User: This site on Thermoplasma archease mixes aromatic rings, charged side chains and strand backbone. How does a minibinder cover the greasy parts while satisfying the polar groups it takes away from water?

Target: MDSDDNRTLSYEVVDHESDIGVIVYGKTYEELFSNAVYAMADLIVDVSRLKENRKMHEVITGKTPEDIMVNLLSRVLFYLDTYYILYYRITSKYSDGELDAYFYGSEIPEGIEYRNVIKAVTYSDLAVKPEEGYAKIIFDL

Starting binder: MTLEEISARAEEFRLGDTTLYIVPVPYEDENGEEREGKQRVKAEKIEEHVALLENYRLVDVGEREVDGEPTPDLSLRPLDR

Computed backbone of the complex, before any changes:
């Protein structure tokens, strides 16, 4: 029960020749945002090799759930690029153009191998659709 | 804080092939009081970090434990201007 939910239910990789995408599943906005953060982080490094030794809180805003998704994931990339901290798990509440989120992650340990270097989150084919049970995000490598 | 002030006080910290600086930064504690903390910043991002602090304040949002020691969590808050 405790750790069984980190398996392939979190995301599917969508092939792009020069870019990578994911489809994540969830029935609420909060689930989709959480699963997207995990998926992007796991595309960058093997998350199972990280300790959860960093925590922060931020409110992510946006006009649409898609804007919030881009802003959320871009914020994770910002902390990786600037502070060498990868946040890979969130708990959150979505309402009224806001995602009030606690972020949990890790300073990147010595010797870790990157799976991918993600440059940016894109709006290409971007969808956040909890009523349809999925979100789709394309990353620029 | 200026790039020159940060450069004079930063401590280099290497993690494999990545060079980080541990830099002093102002932050607000949970009582709203100004304090000075430390932040790890990639070497190539120092100037960007300094520019960021012109528009954001680090804010203590609680405590966490790192190796059994209480350590404040910090987040960025836009400056009201």
């Amino acid at each position: 029960m405790d750790s069984d939910d980190n398996r392939t239910l979190s995301y599917e990789v969508v092939d792009h020749e020069s870019d990578i995408g994911v489809i994540v599943y969830g029935k609420t906005y909060e689930e989709l945002f959480s699963n997207a953060v995990y998926a992007m982080a796991d595309l960058i490094v093997d998350v199972s090799r990280l300790k959860e030794n960093r925590k922060m809180h931020e409110v992510i805003t946006g006009k649409t759930p898609e804007d919030i998704m881009v802003n959320l994931l871009s914020r994770v990339l910002f902390y990786l690029d600037t502070y060498y901290i990868l946040y890979y798990r969130i708990t959150s509440k979505y309402s009224d153009g806001e995602l009030d989120a606690y972020f949990y992650g890790s300073e990147i340990p010595e010797g870790i191998e990157y799976r991918n270097v993600i440059k940016a989150v894109t709006y290409s084919d971007l969808a956040v659709k909890p009523e349809e049970g999925y979100a789709k995000i394309i990353f620029d490598l | 804080m200026t790039l020159e002030e940060i450069s004079a006080r930063a401590e280099e910290f290497r993690l494999g092939d990545t060079t980080l600086y541990i830099v002093p930064v102002p932050y607000e504690d949970e009582n709203g009081e100004e304090r000075e903390g430390k932040q790890r910043v990639k070497a190539e991002k120092i100037e960007e970090h300094v520019a960021l602090l012109e528009n954001y304040r680090l804010v203590d949002v609680g405590e966490r434990e790192v190796d059994g020691e209480p350590t404040p969590d910090l987040s960025l808050r836009p400056l009201d201007r």

Model: We can compare binder substitutions, each step building on the best variant so far, the working design. Every structure and binding effect here is computed, not measured.

User: Are p.Gly16Tyr and p.Thr18Tyr likely to reinforce the interaction?

Model: Binder Gly16 is in a loop and Thr18 in strand 2. The starting design has no reliable placement on the target, so its contacts are unknown. The interaction is predicted to be undermined, and placement stays uncertain.

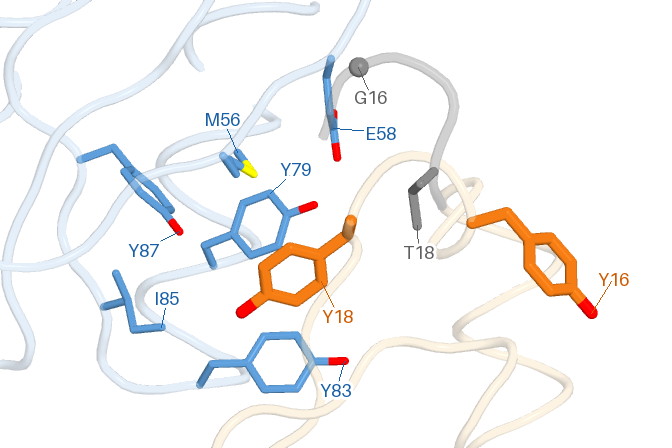
Substitutions p.Gly16Tyr and p.Thr18Tyr, with old side chains gray, new ones orange, and target residues including Tyr79 and Tyr83 blue. Here and below, any dashes link polar atoms that lie close in one sampled model; the text counts only contacts that most of the models share.

User: After p.Arg40Ile, does binding go down?

Model: This trades a charge in strand 3 for a branched hydrocarbon. Yes, predicted binding goes down, with no dependable structure to say why.

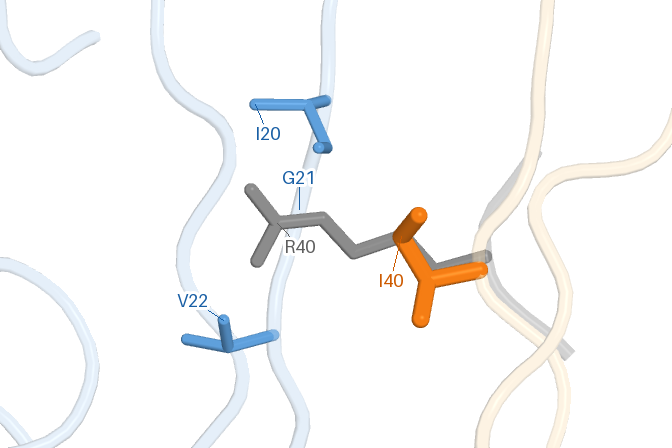
Substitution p.Arg40Ile with target Ile20, Gly21 and Val22.

User: Does p.Lys42Pro sacrifice binding strength?

Model: Binder Lys42 also lies in strand 3. Yes, modelled strength is sacrificed. Docking remains unresolved, but proline lacks a backbone NH and may disturb the strand.

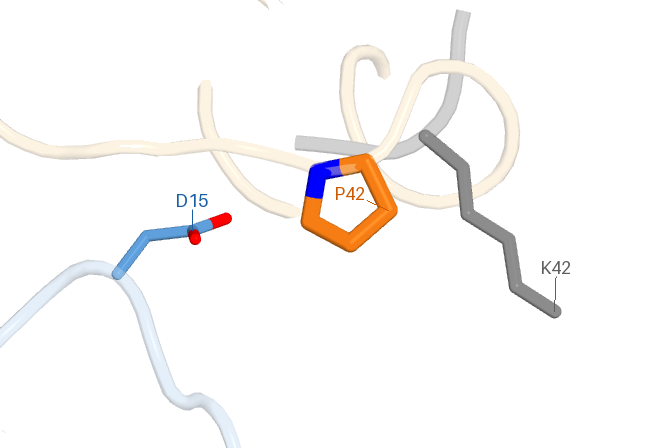
Substitution p.Lys42Pro with target Asp15.

User: How do p.Gly16Arg and p.Ser75Lys change affinity?

Model: They add positive charge to the loop and strand 5. They lower predicted affinity, and no trustworthy contacts explain it.

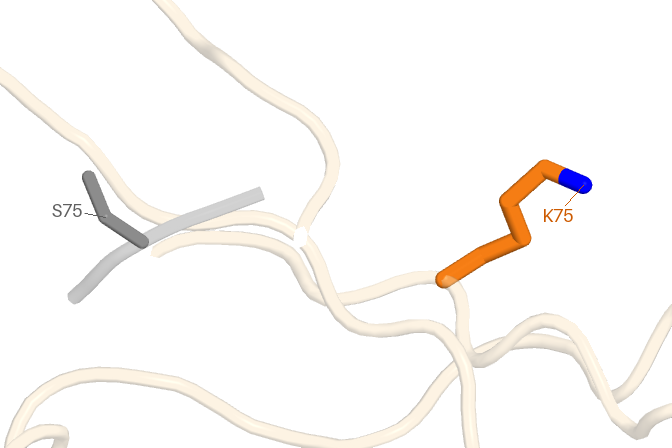
Close-up of p.Ser75Lys.

User: Is p.Thr18Tyr alone likely to reinforce the interaction?

Model: It puts a large ring on strand 2. No, the interaction is predicted to be undermined even with binder Gly16 intact. Placement is still unclear, and the start remains the working design.

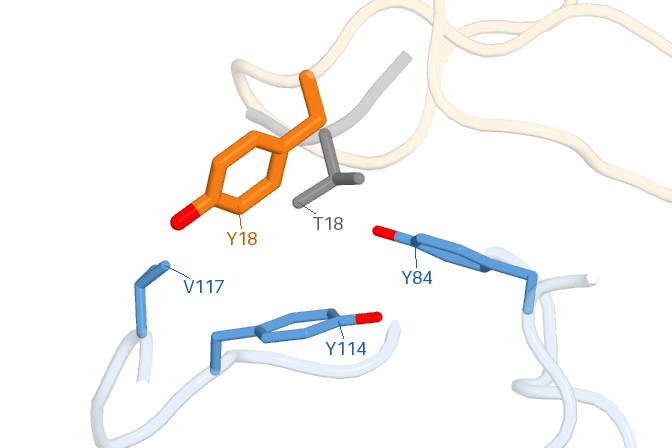
Substitution p.Thr18Tyr with target Tyr84, Tyr114 and Val117.

User: After p.Phe13Val and p.Arg64Phe, does binding go down?

Model: These lie in strands 1 and 4. No, computed binding goes up instead, and both are carried forward. Binder Val13 has no persistent target contact, while Phe64 rests against target Lys55. A ring may suit lysine's hydrocarbon stem better than a like-charged arginine does, but neither substitution can be credited alone.

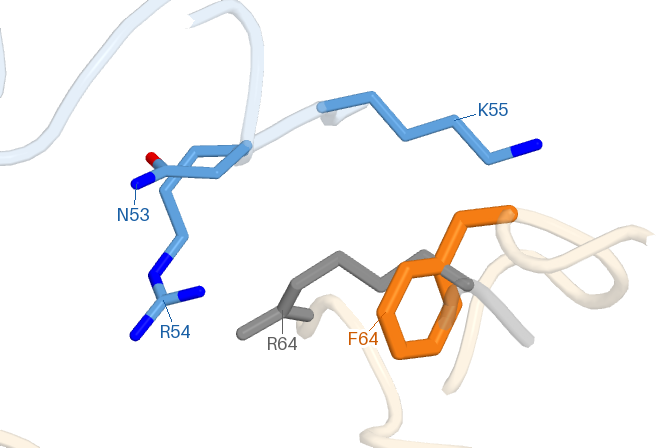
Substitution p.Arg64Phe with target Asn53, Arg54 and Lys55.

User: Does p.His49Ile sacrifice strength?

Model: Binder His49, in helix 2, lies against target Tyr83 and hydrogen-bonds to it. Yes, much of the predicted strength is lost, along with a reliable placement. Isoleucine cannot make that hydrogen bond, which probably matters.

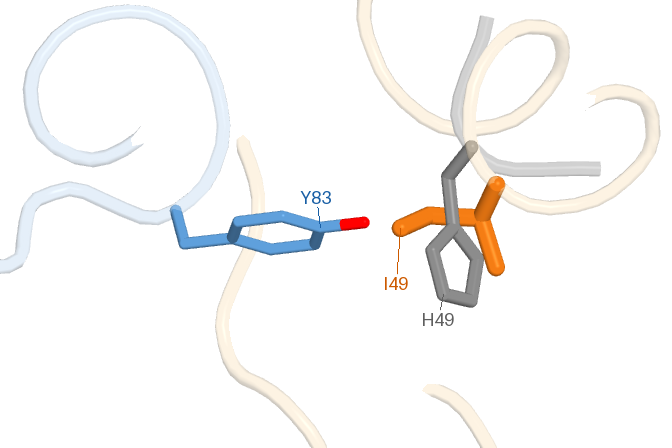
Substitution p.His49Ile with target Tyr83.

User: How do p.Ser75Gln and p.Leu76Val change affinity?

Model: In strand 5, binder Ser75 hydrogen-bonds to the backbone of target His57, while binder Leu76 grazes target His57, Glu58, Arg75, Phe78 and Tyr79. Expected affinity falls sharply and docking becomes uncertain. Glutamine may be too long, or valine too short.

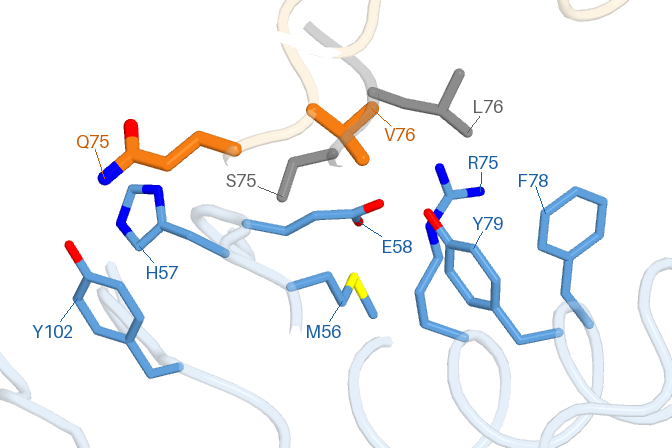
Substitutions p.Ser75Gln and p.Leu76Val with target residues including His57, Phe78 and Tyr79.

User: Are p.Gln39Val and p.Asp60Gln likely to reinforce the interaction?

Model: Binder Gln39, in strand 3, touches target Tyr83; binder Asp60, in strand 4, has no regular target partner. Yes, the interaction is predicted to be greatly reinforced, and both join the working design. Neither new residue holds a steady target contact, and binder Arg40 loses hydrogen bonds to the backbone of target Tyr84 and Ile108, so contacts don't explain the gain. Valine's preference for strands might contribute.

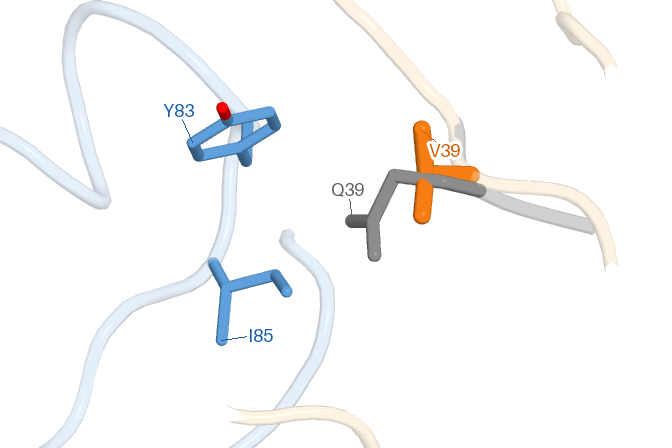
Substitution p.Gln39Val with target Tyr83 and Ile85.

User: After p.His49Leu and p.Asp73Gln, does binding go down?

Model: Binder His49 still holds target Tyr83. Binder Asp73, in strand 5, lies against target Arg54 and Lys55, salt-bridging the first and hydrogen-bonding to the second's backbone. Yes, modelled binding goes down steeply, leaving no dependable pose. Losing either histidine's hydrogen bond or aspartate's charge could be responsible.

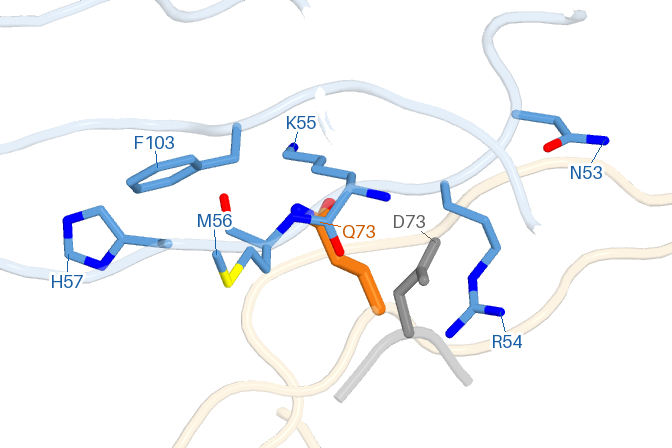
Substitution p.Asp73Gln with target residues including Arg54 and Lys55.

User: Do p.Leu52Tyr and p.Leu76Tyr sacrifice strength?

Model: Binder Leu52, in helix 2, meets target Phe78, and binder Leu76 meets target Tyr79. Yes, predicted strength suffers heavily and placement becomes doubtful. Bulkier, hydroxyl-tipped rings may not fit against this helix.

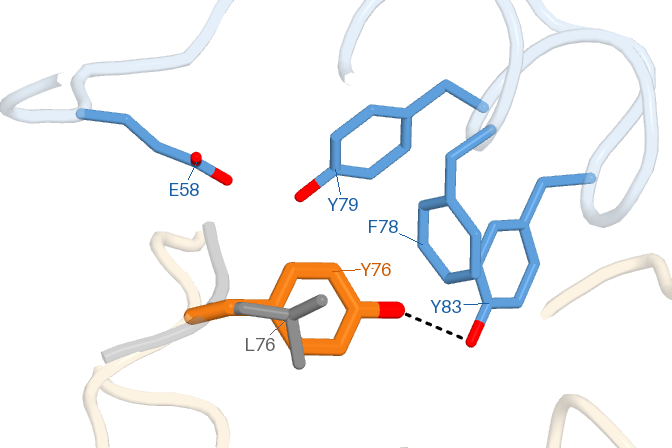
Substitution p.Leu76Tyr with target Glu58, Phe78, Tyr79 and Tyr83.

User: How does p.Ser75Glu change affinity?

Model: The serine hydrogen-bonds to the backbone of target His57. Replacing it lowers computed affinity greatly. Glutamate still touches and hydrogen-bonds to that histidine, suggesting that the short reach of serine matters more than simply having a bond.

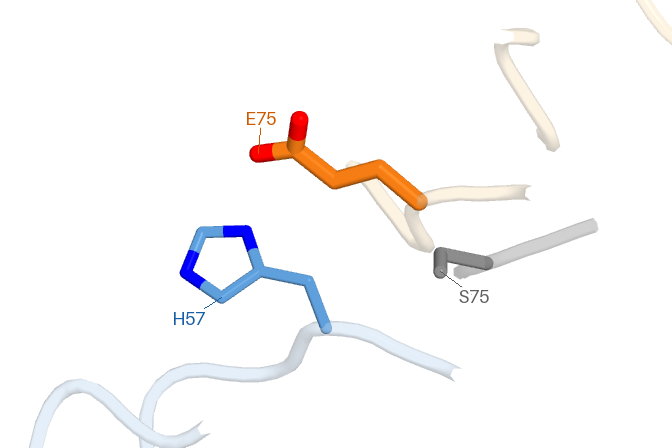
Substitution p.Ser75Glu with target His57.

User: Are p.Leu15Glu and p.Ser75Glu together likely to reinforce the interaction?

Model: Binder Leu15, in strand 1, leans on target Tyr84 and Glu110, and the serine bonds to target His57. No, the interaction is predicted to be badly undermined. Binder Glu15 sits near target Glu110, and binder Glu75 only rests against the histidine. Binder Val41 picks up target Thr82, while binder Phe64 loses target Arg54. Charge repulsion is plausible, but p.Ser75Glu was already costly alone.

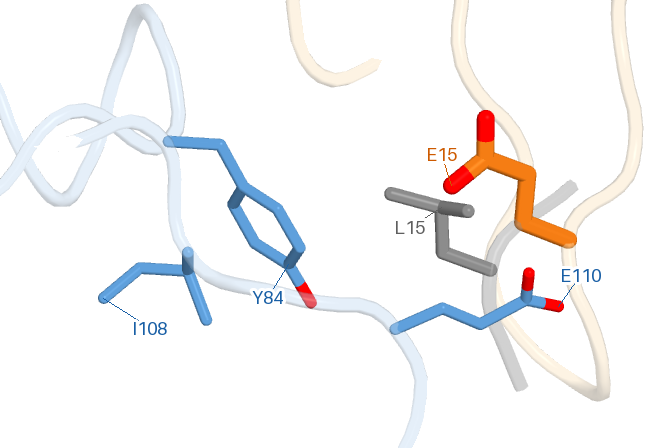
Substitution p.Leu15Glu with target Tyr84, Ile108 and Glu110.

User: After p.Leu15Phe and p.Arg40Val, does binding go down?

Model: The leucine touches target Tyr84 and Glu110; the arginine lies along target Glu107 in a salt bridge. Yes, expected binding goes far down, with no clear docking. Valine cannot keep that bridge, and the larger phenylalanine may also interfere.

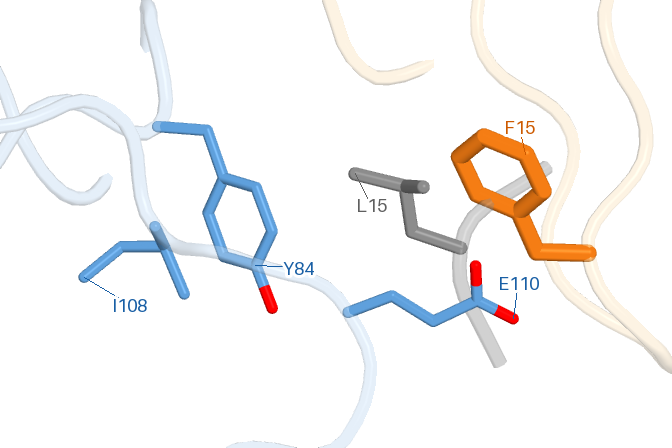
Substitution p.Leu15Phe with target Tyr84, Ile108 and Glu110.

User: Does p.Val41Met sacrifice strength?

Model: Binder Val41, in strand 3, sits against target Tyr83. Yes, the predicted sacrifice is large, and placement becomes unreliable. Compact, branched valine probably suits both the strand and the space beside that ring better than long, flexible methionine.

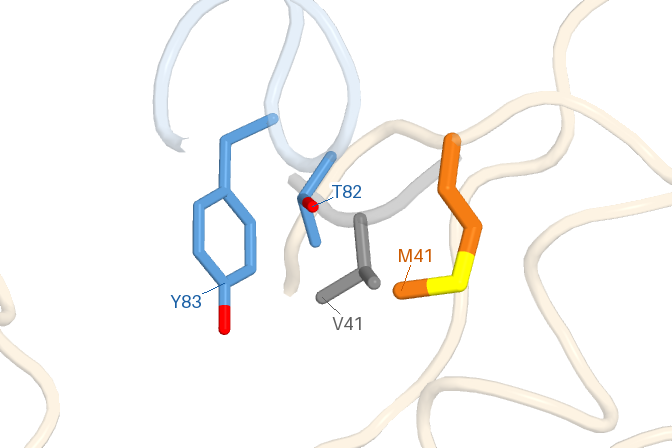
Substitution p.Val41Met with target Thr82 and Tyr83.

User: How does p.Thr71Glu change affinity?

Model: Binder Thr71, in strand 5, makes no lasting target contact. The substitution raises predicted affinity and is kept. Glutamate makes none either, and binder Phe64 loses its contact with target Arg54, so the interface offers no direct explanation.

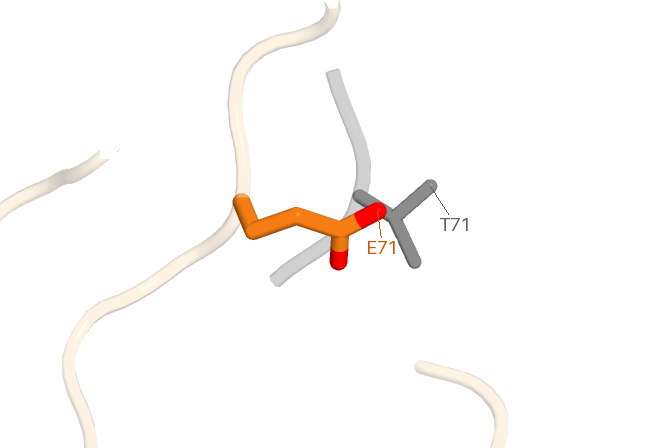
Close-up of p.Thr71Glu.

User: Is p.Val66Tyr likely to reinforce the interaction?

Model: Binder Val66, in strand 4, rests on target Asn53. No, the modelled interaction is severely undermined. Tyrosine only brushes target Glu107. Binder Phe64 shifts from target Lys55 to Arg54, binder Asp73 loses a salt bridge to that lysine, and binder Leu74 loses its backbone pairing with target His57. Binder Ser75 gains a bond to that histidine's backbone, and binder Leu76 meets target Tyr79. The bulky ring seems to displace the interface.

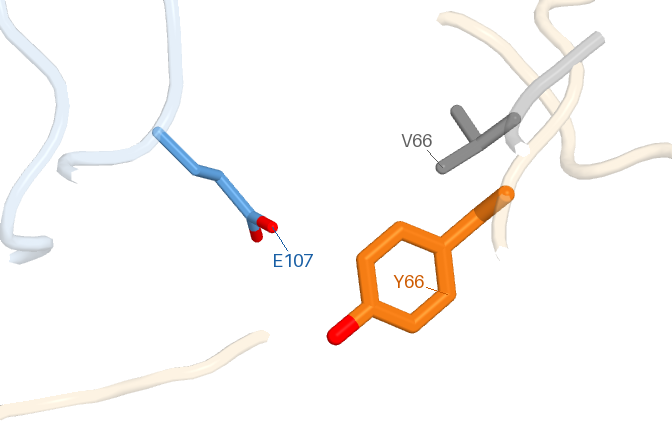
Substitution p.Val66Tyr with target Glu107.

User: After p.Asp73Glu, does binding go down?

Model: In the working design, binder Asp73 touches and salt-bridges target Lys55. No, predicted binding goes up instead, and the substitution is kept. Glutamate touches the lysine without the bridge, and binder Phe64 regains target Arg54. The extra methylene may let this patch settle better while retaining its charge.

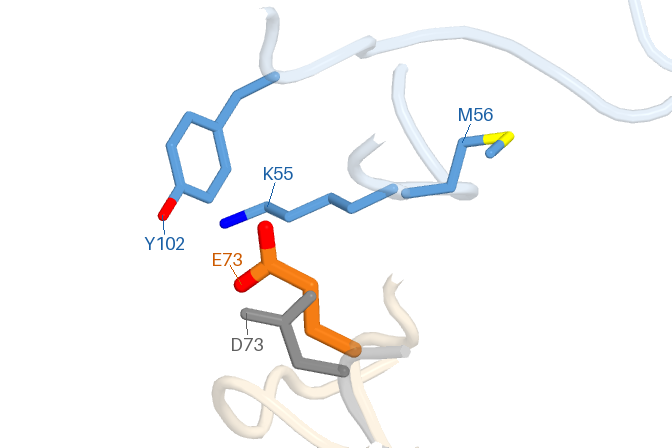
Substitution p.Asp73Glu with target Lys55, Met56 and Tyr102.

User: Which design comes out best overall?

Model: The one carrying p.Phe13Val, p.Gln39Val, p.Asp60Gln, p.Arg64Phe, p.Thr71Glu and p.Asp73Glu. It is predicted to bind far better than the start, with a confidently modelled interface.

Final binder: MTLEEISARAEEVRLGDTTLYIVPVPYEDENGEEREGKVRVKAEKIEEHVALLENYRLVQVGEFEVDGEPEPELSLRPLDR

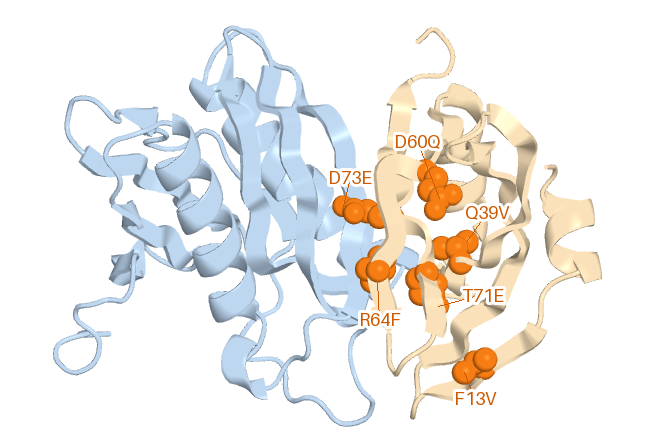
The final complex, with the target pale blue, the binder pale orange and side chains that differ from the start as orange spheres.

User: What does this target want from a binder?

Model: The predictions favor modestly sized hydrophobic side chains against its aromatic rings. Binder Val39, Val41 and Leu52 surround target Tyr83, with that leucine also reaching target Phe78 and binder His49 supplying a hydrogen bond to the tyrosine. Binder Leu15, Thr18 and Leu20 cover target Tyr84.

They also favor satisfied polar groups. Binder Leu74 and Leu76 pair backbone to backbone with target His57, with small, polar Ser75 between them, and binder Lys42 pairs likewise with target Thr82. Binder Arg40 salt-bridges target Glu107 and, in the final model, again bonds to the backbone of target Tyr84 and Ile108. Along target Asn53 to Lys55, the favored binder offers compact Val66, aromatic Phe64 and acidic Glu73.

They argue against larger side chains at binder positions 41, 66 and 75, aliphatic replacements for His49, and proline at 42. Preferences at binder positions 15, 39, 52, 64 and 76 are less certain, because those changed only alongside others.